Scientist: What surface does this minibinder cover on its target, a DUF4412 domain-containing protein from Flavobacteriaceae?

Target: MKTIKHLTILLLLLVSTSTISQTLNKGFVKYEMISDDEDMAMIGAITMINYFDENQSAVEINMMGGLMITKVYTKYSNPNDLIMTMDAMGQKYEITEIKDKDATGNAFGQLDNIESVKYDKKDTKEISGYKCHKAEIKYSDGKTAVFYITNKINQKAMQNPNQKVQLEGYPLEMEITSEEGIVKIIATEVSKNLPSGSFIVPSGFEKVTMEEFQQKMGG

Starting binder: MSNQGNIQFIVFDFFIKIVEAFKKFIKRLKESDDDDGDEAFKDFMEELMDAMDDFMNKLKKDR

Computed backbone of the complex, before any changes:
């Protein structure tokens, strides 16, 4: 009788400690760059927070410990209403028009093209409470990446039909190897609780075109 | 609707480009004399603004 009670208690403890990750369809994911470089730690971390619900996203990229913060507000049903803001050392801009893409677009098109993905579902780790598995990515420009992805986070996202290969899963860890060295990014927080005002575009920012913004910041 | 792309990957590509640009900036500060800092920051800002413009183009282009 006592041995049966210990097995029952142990089974209840095992069940109670089993993490059943609920699929996240709205909330936020916070990422941080991991660096062994002391100088990058002294200047401040780069972080990204992706806030999302069923209809929209807001992405915040915080640089240099808050000295430069860019935010992008997107509605999935109307992506032409995209709003980008920049707070650069207290200079606050809302960027409303894009630059002539012929001057800028060619350099970035090659870097975001995935050539192949190899999944290894036996190579697993837990990141911020989510079970992830390895994905090995080769980009068309020769860059390579190792991601750890989960199927338990589903941001409603527009499919890019021009992308030949899609990543099947939500990345919570990314290690990219390029000619600039290794960049490692990890999700440090995942939450279903959207902060109040996550999708509110700040008022009082100076409205500029991308061209005007570039003139003001770089001259 | 030709560019309903996976916004997650467009956002991640944008973030990665910013991190790479920032890493270049820090490396240049570490390797340079005091006089090169303003030029290094200017080059970082140009890379950042180009990444921002490319990101907005990718999200608006096929509309």
């Amino acid at each position: 009788m006592k041995t049966i009670k210990h097995l029952t208690i142990l089974l209840l403890l095992l069940v109670s400690t089993s993490t059943i990750s609920q699929t996240l369809n709205k909330g936020f994911v916070k990422y941080e760059m991991i660096s062994d470089d002391e100088d990058m730690a002294m200047i401040g971390a780069i972080t990204m927070i992706n806030y999302f619900d069923e209809n929209q996203s807001a992405v915040e990229i915080n640089m240099m410990g808050g000295l430069m913060i860019t935010k992008v507000y997107t509605k999935y049903s109307n992506p032409n209403d995209l709003i980008m803001t920049m707070d650069a050392m207290g200079q606050k801009y809302e960027i409303t028009e894009i630059k002539d893409k012929d001057a800028t677009g060619n350099a970035f098109g090659q870097l975001d093209n995935i050539e192949s993905v190899k999944y290894d579902k036996k190579d697993t780790k837990e990141i911020s409470g989510y079970k992830c598995h390895k994905a090995e990515i080769k980009y068309s420009d020769g860059k390579t990446a190792v991601f750890y992805i989960t199927n338990k986070i589903n941001q409603k996202a527009m499919q890019n039909p021009n992308q030949k290969v899609q990543l099947e899963g939500y990345p919570l860890e990314m290690e990219i190897t390029s000619e600039e060295g290794i960049v490692k990014i990890i999700a440090t927080e995942v939450s279903k609780n959207l902060p109040s005002g996550s999708f509110i575009v700040p008022s009082g920012f100076e409205k500029v075109t991308m061209e005007e913004f570039q003139q003001k910041m770089g001259g | 609707m030709s560019n309903q792309g996976n916004i997650q990957f467009i956002v991640f590509d944008f973030f990665i480009k910013i991190v790479e640009a920032f890493k270049k900036f820090i490396k240049r500060l570490k390797e340079s004399d005091d006089d090169d800092g303003d030029e290094a920051f200017k080059d970082f800002m140009e890379e950042l603004m180009d990444a921002m413009d490319d990101f907005m183009n990718k999200l608006k282009k096929d509309r």

Colleague: Its two helices lie across strands rich in methionine and other nonpolar residues, bordered by loops and short helices. All structures and outcomes here are computed, not measured.

Scientist: Each design modifies the incumbent, the best binder so far. Suppose we change aspartate 53 to alanine. Would binding suffer?

Colleague: No, it is predicted to improve, so we keep this substitution. In the second helix, Asp53 hydrogen-bonds to the target's Lys99 backbone and touches Met210. Alanine retains only Met210, a nonpolar neighbor that may suit it better.

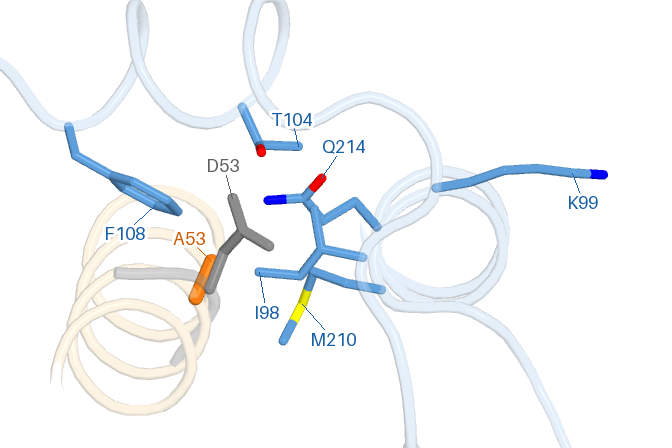
Aspartate 53 to alanine near Lys99 and Met210, with the old side chain gray, the new orange and target residues blue. Throughout, dashed lines are the polar contacts of just the one model drawn; the discussion ignores those that don't recur across predictions.

Scientist: Are phenylalanine 12 to tyrosine and phenylalanine 22 to leucine together harmful or helpful?

Colleague: Harmful, the prediction says. In the first helix, Tyr12 loses the target's Tyr31, while Leu22 trades Ile43 for Met63. Either the added hydroxyl or the lost ring could be responsible.

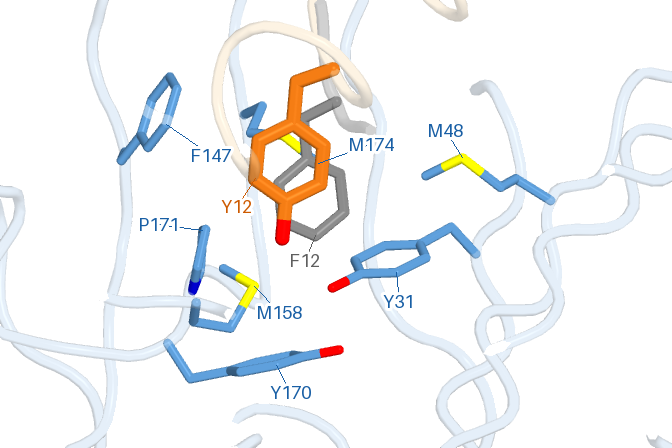
Phenylalanine 12 to tyrosine near the target's Tyr31, Met48 and Pro171.

Scientist: Is combining phenylalanine 15 to tyrosine with isoleucine 26 to valine deleterious?

Colleague: No, it is predicted to be advantageous, and both carry forward. Tyr15 preserves the ring's packing, adds the target's Tyr31 and hydrogen-bonds to the Ile46 backbone. Val26 settles against Met40 and Ile43, where isoleucine only grazed the surface. Either may contribute.

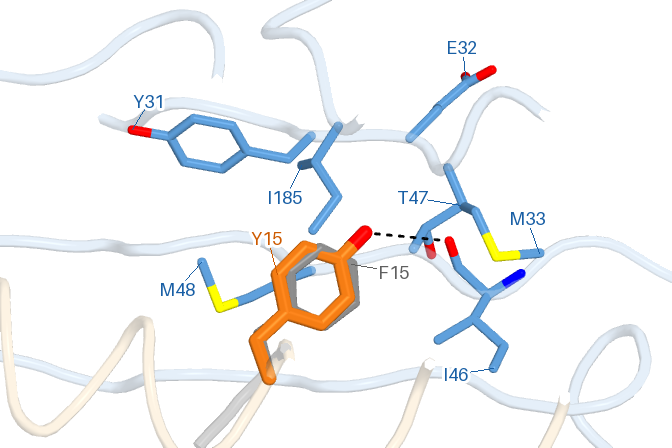
Phenylalanine 15 to tyrosine among the target's Tyr31, Ile46 and Met48.

Scientist: Could glutamine 8 to asparagine with valine 19 to alanine tighten the hold?

Colleague: No, the modelled hold stays similar, and the incumbent stands. Asn8 leaves the target's Tyr170, and Ala19 keeps Met33 but loses Ile46 and Val183. New packing by neighboring binder residues may compensate.

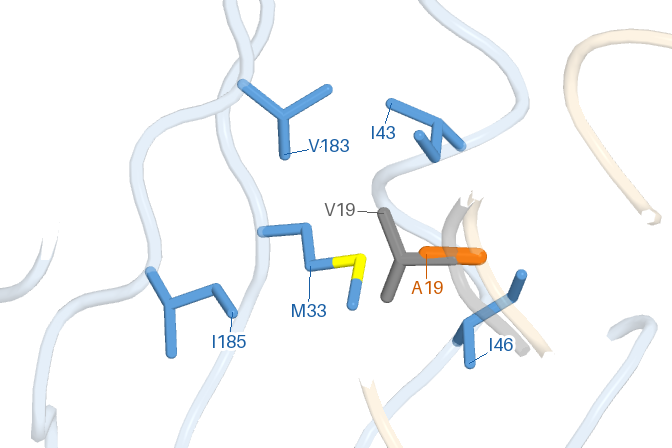
Valine 19 to alanine near the target's Met33, Ile46 and Val183.

Scientist: Does glycine 5 to glutamine make a better binder than the incumbent?

Colleague: No, they are predicted to be on par, so we leave it. Both residues, in the binder's opening loop, merely brush the target.

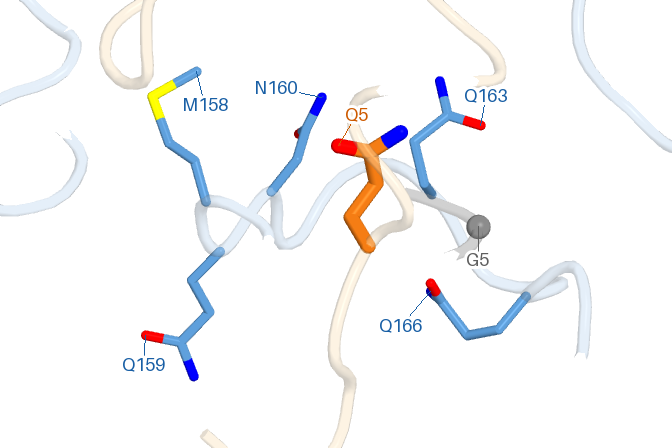
Glycine 5 to glutamine near the target's Gln159 and Gln163, with the old binder laid onto the new pose.

Scientist: Is lysine 24 to phenylalanine better, worse or the same?

Colleague: Worse, by prediction. Lys24 rests against the target's Glu180, whereas the ring finds no lasting partner. This edge probably suits a polar side chain.

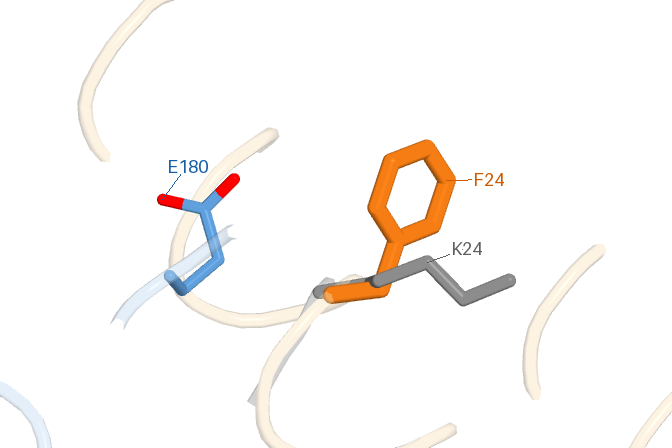
Lysine 24 to phenylalanine near the target's Glu180.

Scientist: Suppose we change methionine 52 to phenylalanine. Would that weaken binding?

Colleague: Yes, greatly, in the model. Met52 nestles against the target's Met84, Met86 and Phe213. The ring gains Thr70 and Met210 but loses Phe213, and nearby binder residues lose packing, suggesting a poor fit.

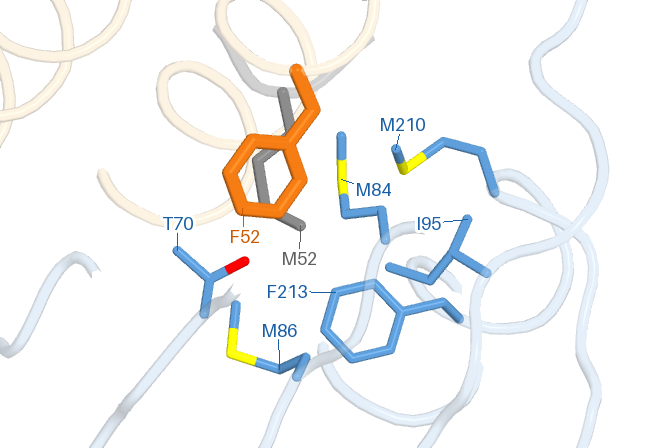
Methionine 52 to phenylalanine among the target's Met84, Met86 and Phe213.

Scientist: Does glutamine 4 to glycine harm or help?

Colleague: Neither; it is predicted to be roughly neutral and is not kept. Glycine gives up the target's Tyr170 and a hydrogen bond to the Ile153 backbone, so these loop contacts seem dispensable.

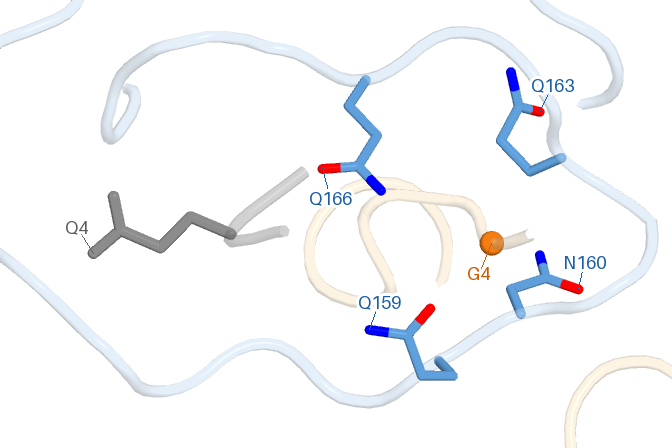
Glutamine 4 to glycine near the target's Gln163 and Gln166, with the old binder laid onto the new pose.

Scientist: Is isoleucine 18 to phenylalanine deleterious?

Colleague: Yes, the predicted loss is large. The ring retains the target's Ile61 and Met63 and adds Thr70, but the binder's Tyr15, Lys23 and Phe25 lose contacts. Extra bulk may unsettle the first helix.

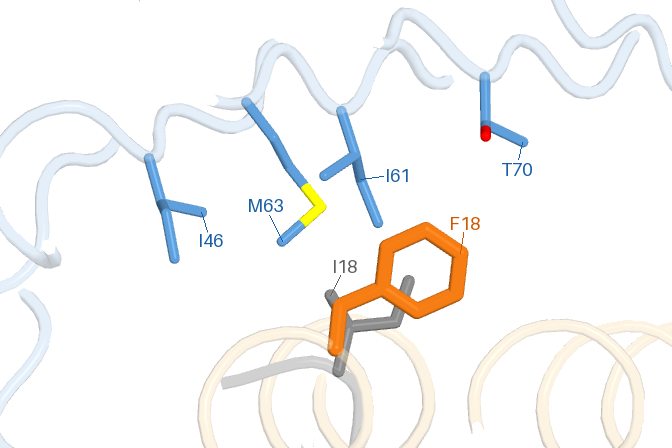
Isoleucine 18 to phenylalanine near the target's Ile61, Met63 and Thr70.

Scientist: Could phenylalanine 9 to aspartate with phenylalanine 14 to aspartate strengthen the grip?

Colleague: No, the predicted grip is far looser, with no reliable placement of the binder. Phe9 covers the target's Ile114, Ile137 and Leu167, and Phe14 meets Ile61 and Thr70. Burying charges on such nonpolar patches is probably costly.

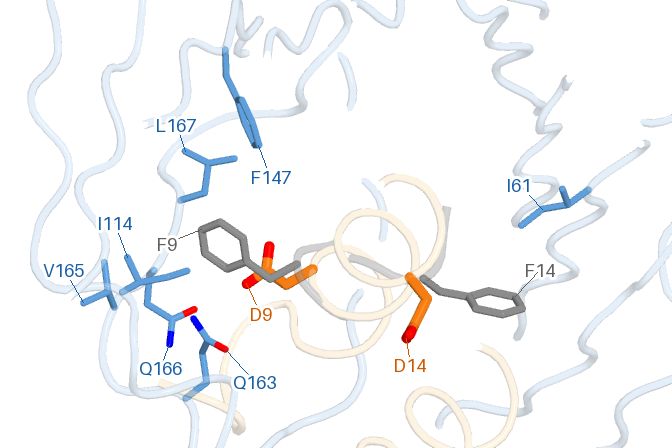
Phenylalanine 9 to aspartate and phenylalanine 14 to aspartate near the target's Leu167 and Ile61, laid onto the earlier pose.

Scientist: Does methionine 52 to valine with arginine 63 to glutamine beat the incumbent?

Colleague: No, it is a far poorer binder by prediction, and its position is uncertain. The binder's terminal Arg63 has no steady partner, so I suspect short, branched Val52, though the pairing prevents certainty.

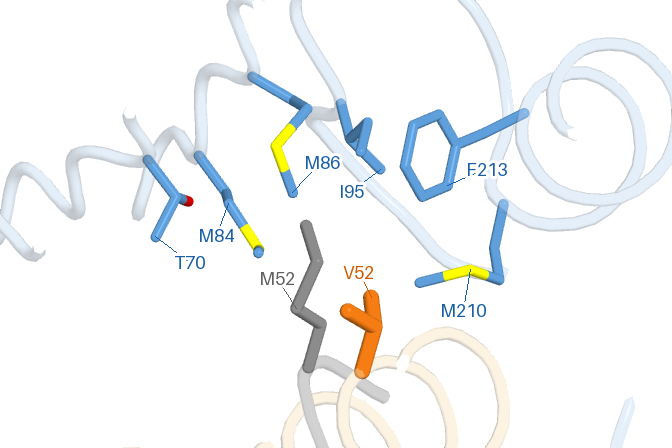
Methionine 52 to valine near the target's Met84, Met86 and Phe213.

Scientist: How does lysine 17 to glutamine with asparagine 57 to glutamine compare?

Colleague: Better, as computed, and both join the incumbent. Gln57 keeps the target's Ile98, adds Lys101 and hydrogen-bonds to the Asp100 and Ala103 backbones, plausibly through its longer reach. Gln17 skims the target where lysine had no steady contact. Their contributions cannot be separated.

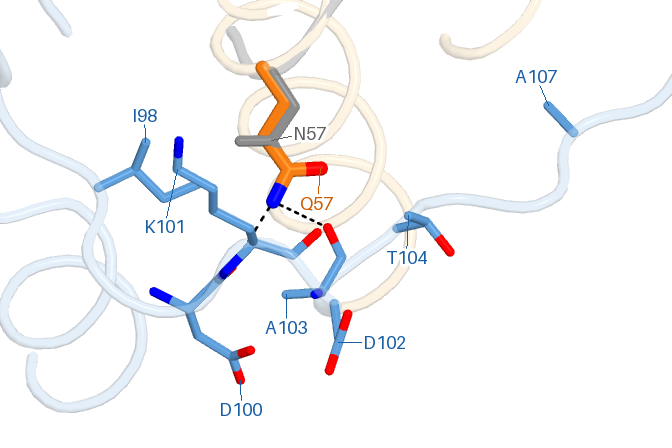
Asparagine 57 to glutamine near the target's Ile98, Asp100 and Ala103.

Scientist: Suppose we change lysine 24 to aspartate and lysine 60 to phenylalanine. Would binding decline?

Colleague: No, it is expected to be about as good, so the incumbent stays. Asp24, like lysine here, hardly meets the target's Glu180. Phe60 exchanges hydrogen bonds to the Asn80 and Thr96 backbones for packing on Asn80 and Ile98, perhaps an even trade.

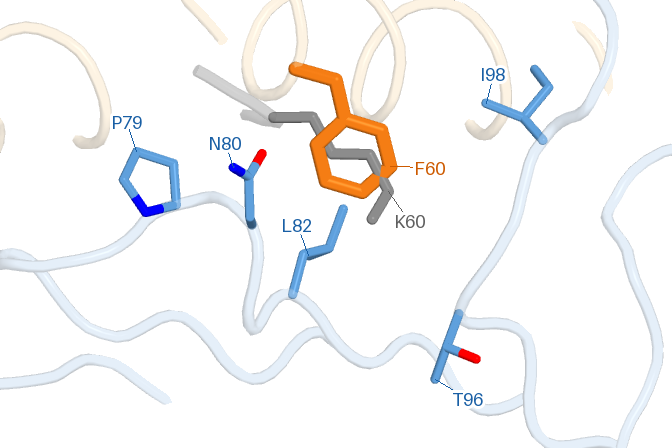
Lysine 60 to phenylalanine near the target's Asn80, Leu82 and Ile98.

Scientist: Is isoleucine 16 to asparagine harmful or helpful?

Colleague: Very harmful, in the prediction. Both touch the target's Ile176, but a polar amide is probably a poor partner for that hydrocarbon side chain.

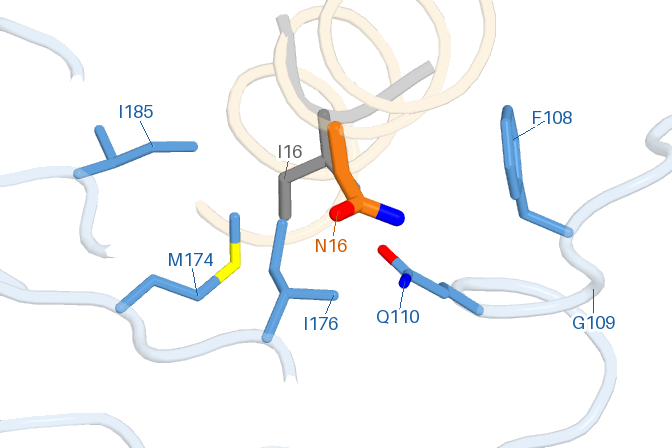
Isoleucine 16 to asparagine beside the target's Ile176.

Scientist: Is aspartate 54 to asparagine with methionine 56 to tyrosine deleterious?

Colleague: Yes, it is predicted to be. Position 54 stays peripheral. Tyr56 keeps methionine's packing and adds hydrogen bonds to the target's Thr96 and Glu97 backbones, but the binder's Gln57 and Lys60 lose hydrogen bonds. The ring may displace its neighbors, though it is not tested alone.

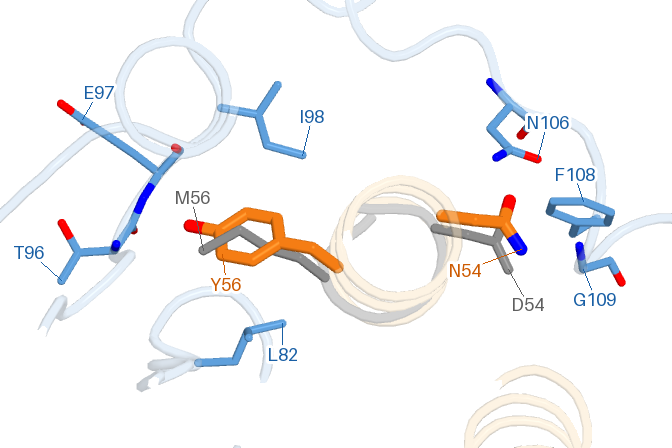
Methionine 56 to tyrosine and aspartate 54 to asparagine near the target's Thr96, Glu97 and Asn106.

Scientist: Could phenylalanine 9 to methionine give a tighter hold?

Colleague: Yes, the modelled hold tightens, and we keep it. In the incumbent, Phe9 rests on the target's Leu167; methionine also reaches Leu111 and Met158. A flexible nonpolar chain seems to fit this patch better.

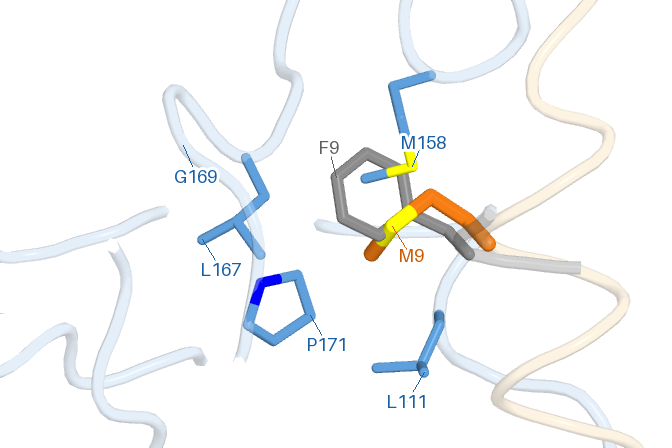
Phenylalanine 9 to methionine among the target's Leu111, Met158 and Leu167.

Scientist: Does methionine 52 to isoleucine improve on the incumbent?

Colleague: No, it is predicted to bind far more poorly. Isoleucine keeps the target's Met84 and Met210 but loses Met86 and Phe213. With phenylalanine and valine, this suggests the site needs methionine's long, unbranched shape.

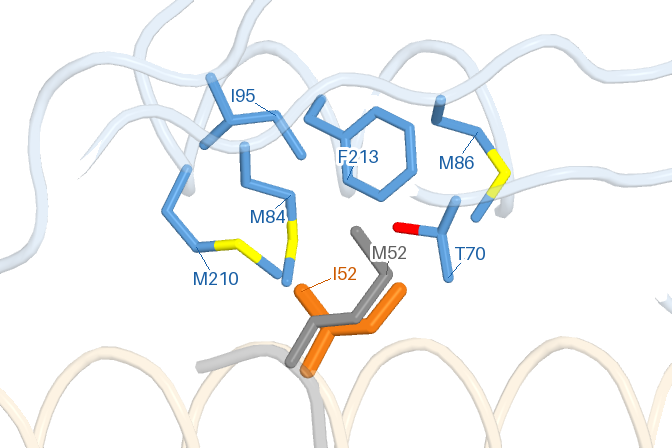
Methionine 52 to isoleucine near the target's Met84, Met86 and Phe213.

Scientist: Is isoleucine 7 to leucine with alanine 53 to glutamate better, worse or the same?

Colleague: Worse, as modelled. Glu53 gains a salt bridge to the target's Lys101 and a hydrogen bond to Gln214, but the binder shifts. Leu7 loses Tyr76, Pro79 and the backbone hydrogen bond with Ala157. Either substitution could be the cause.

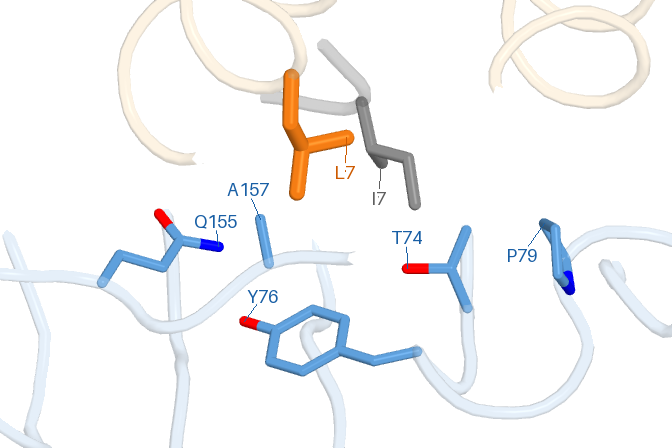
Isoleucine 7 to leucine near the target's Tyr76, Pro79 and Ala157.

Scientist: Which design is best overall?

Colleague: The one carrying Met9, Tyr15, Gln17, Val26, Ala53 and Gln57. It is predicted to bind far better than the start, with a confidently modelled interface.

Final binder: MSNQGNIQMIVFDFYIQIVEAFKKFVKRLKESDDDDGDEAFKDFMEELMDAMADFMQKLKKDR

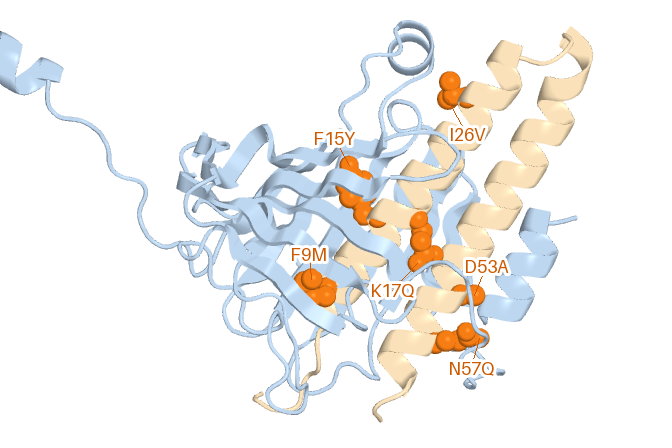
The final complex, with the target pale blue, the binder pale orange and side chains that differ from the start as orange spheres.

Scientist: What does this target want from a binder?

Colleague: The predictions favor closely fitted nonpolar side chains. The clearest cases are the binder's Met52 against the target's Met84, Met86 and Phe213, Ile16 against Ile176, Ile18 against Ile61 and Met63, and flexible Met9 against Leu111, Met158 and Leu167.

Paired substitutions more tentatively support the binder's Tyr15 and Gln57, which hydrogen-bond to the target's backbone, along with small Ala53 and retaining Ile7, Phe12, Phe14, Phe22 and Met56. Binder positions 4 and 5 appear tolerant. The predictions argue against rings at 18, 24 and 52, branching at 52, and charges or amides on the nonpolar patches beneath 9, 14 and 16.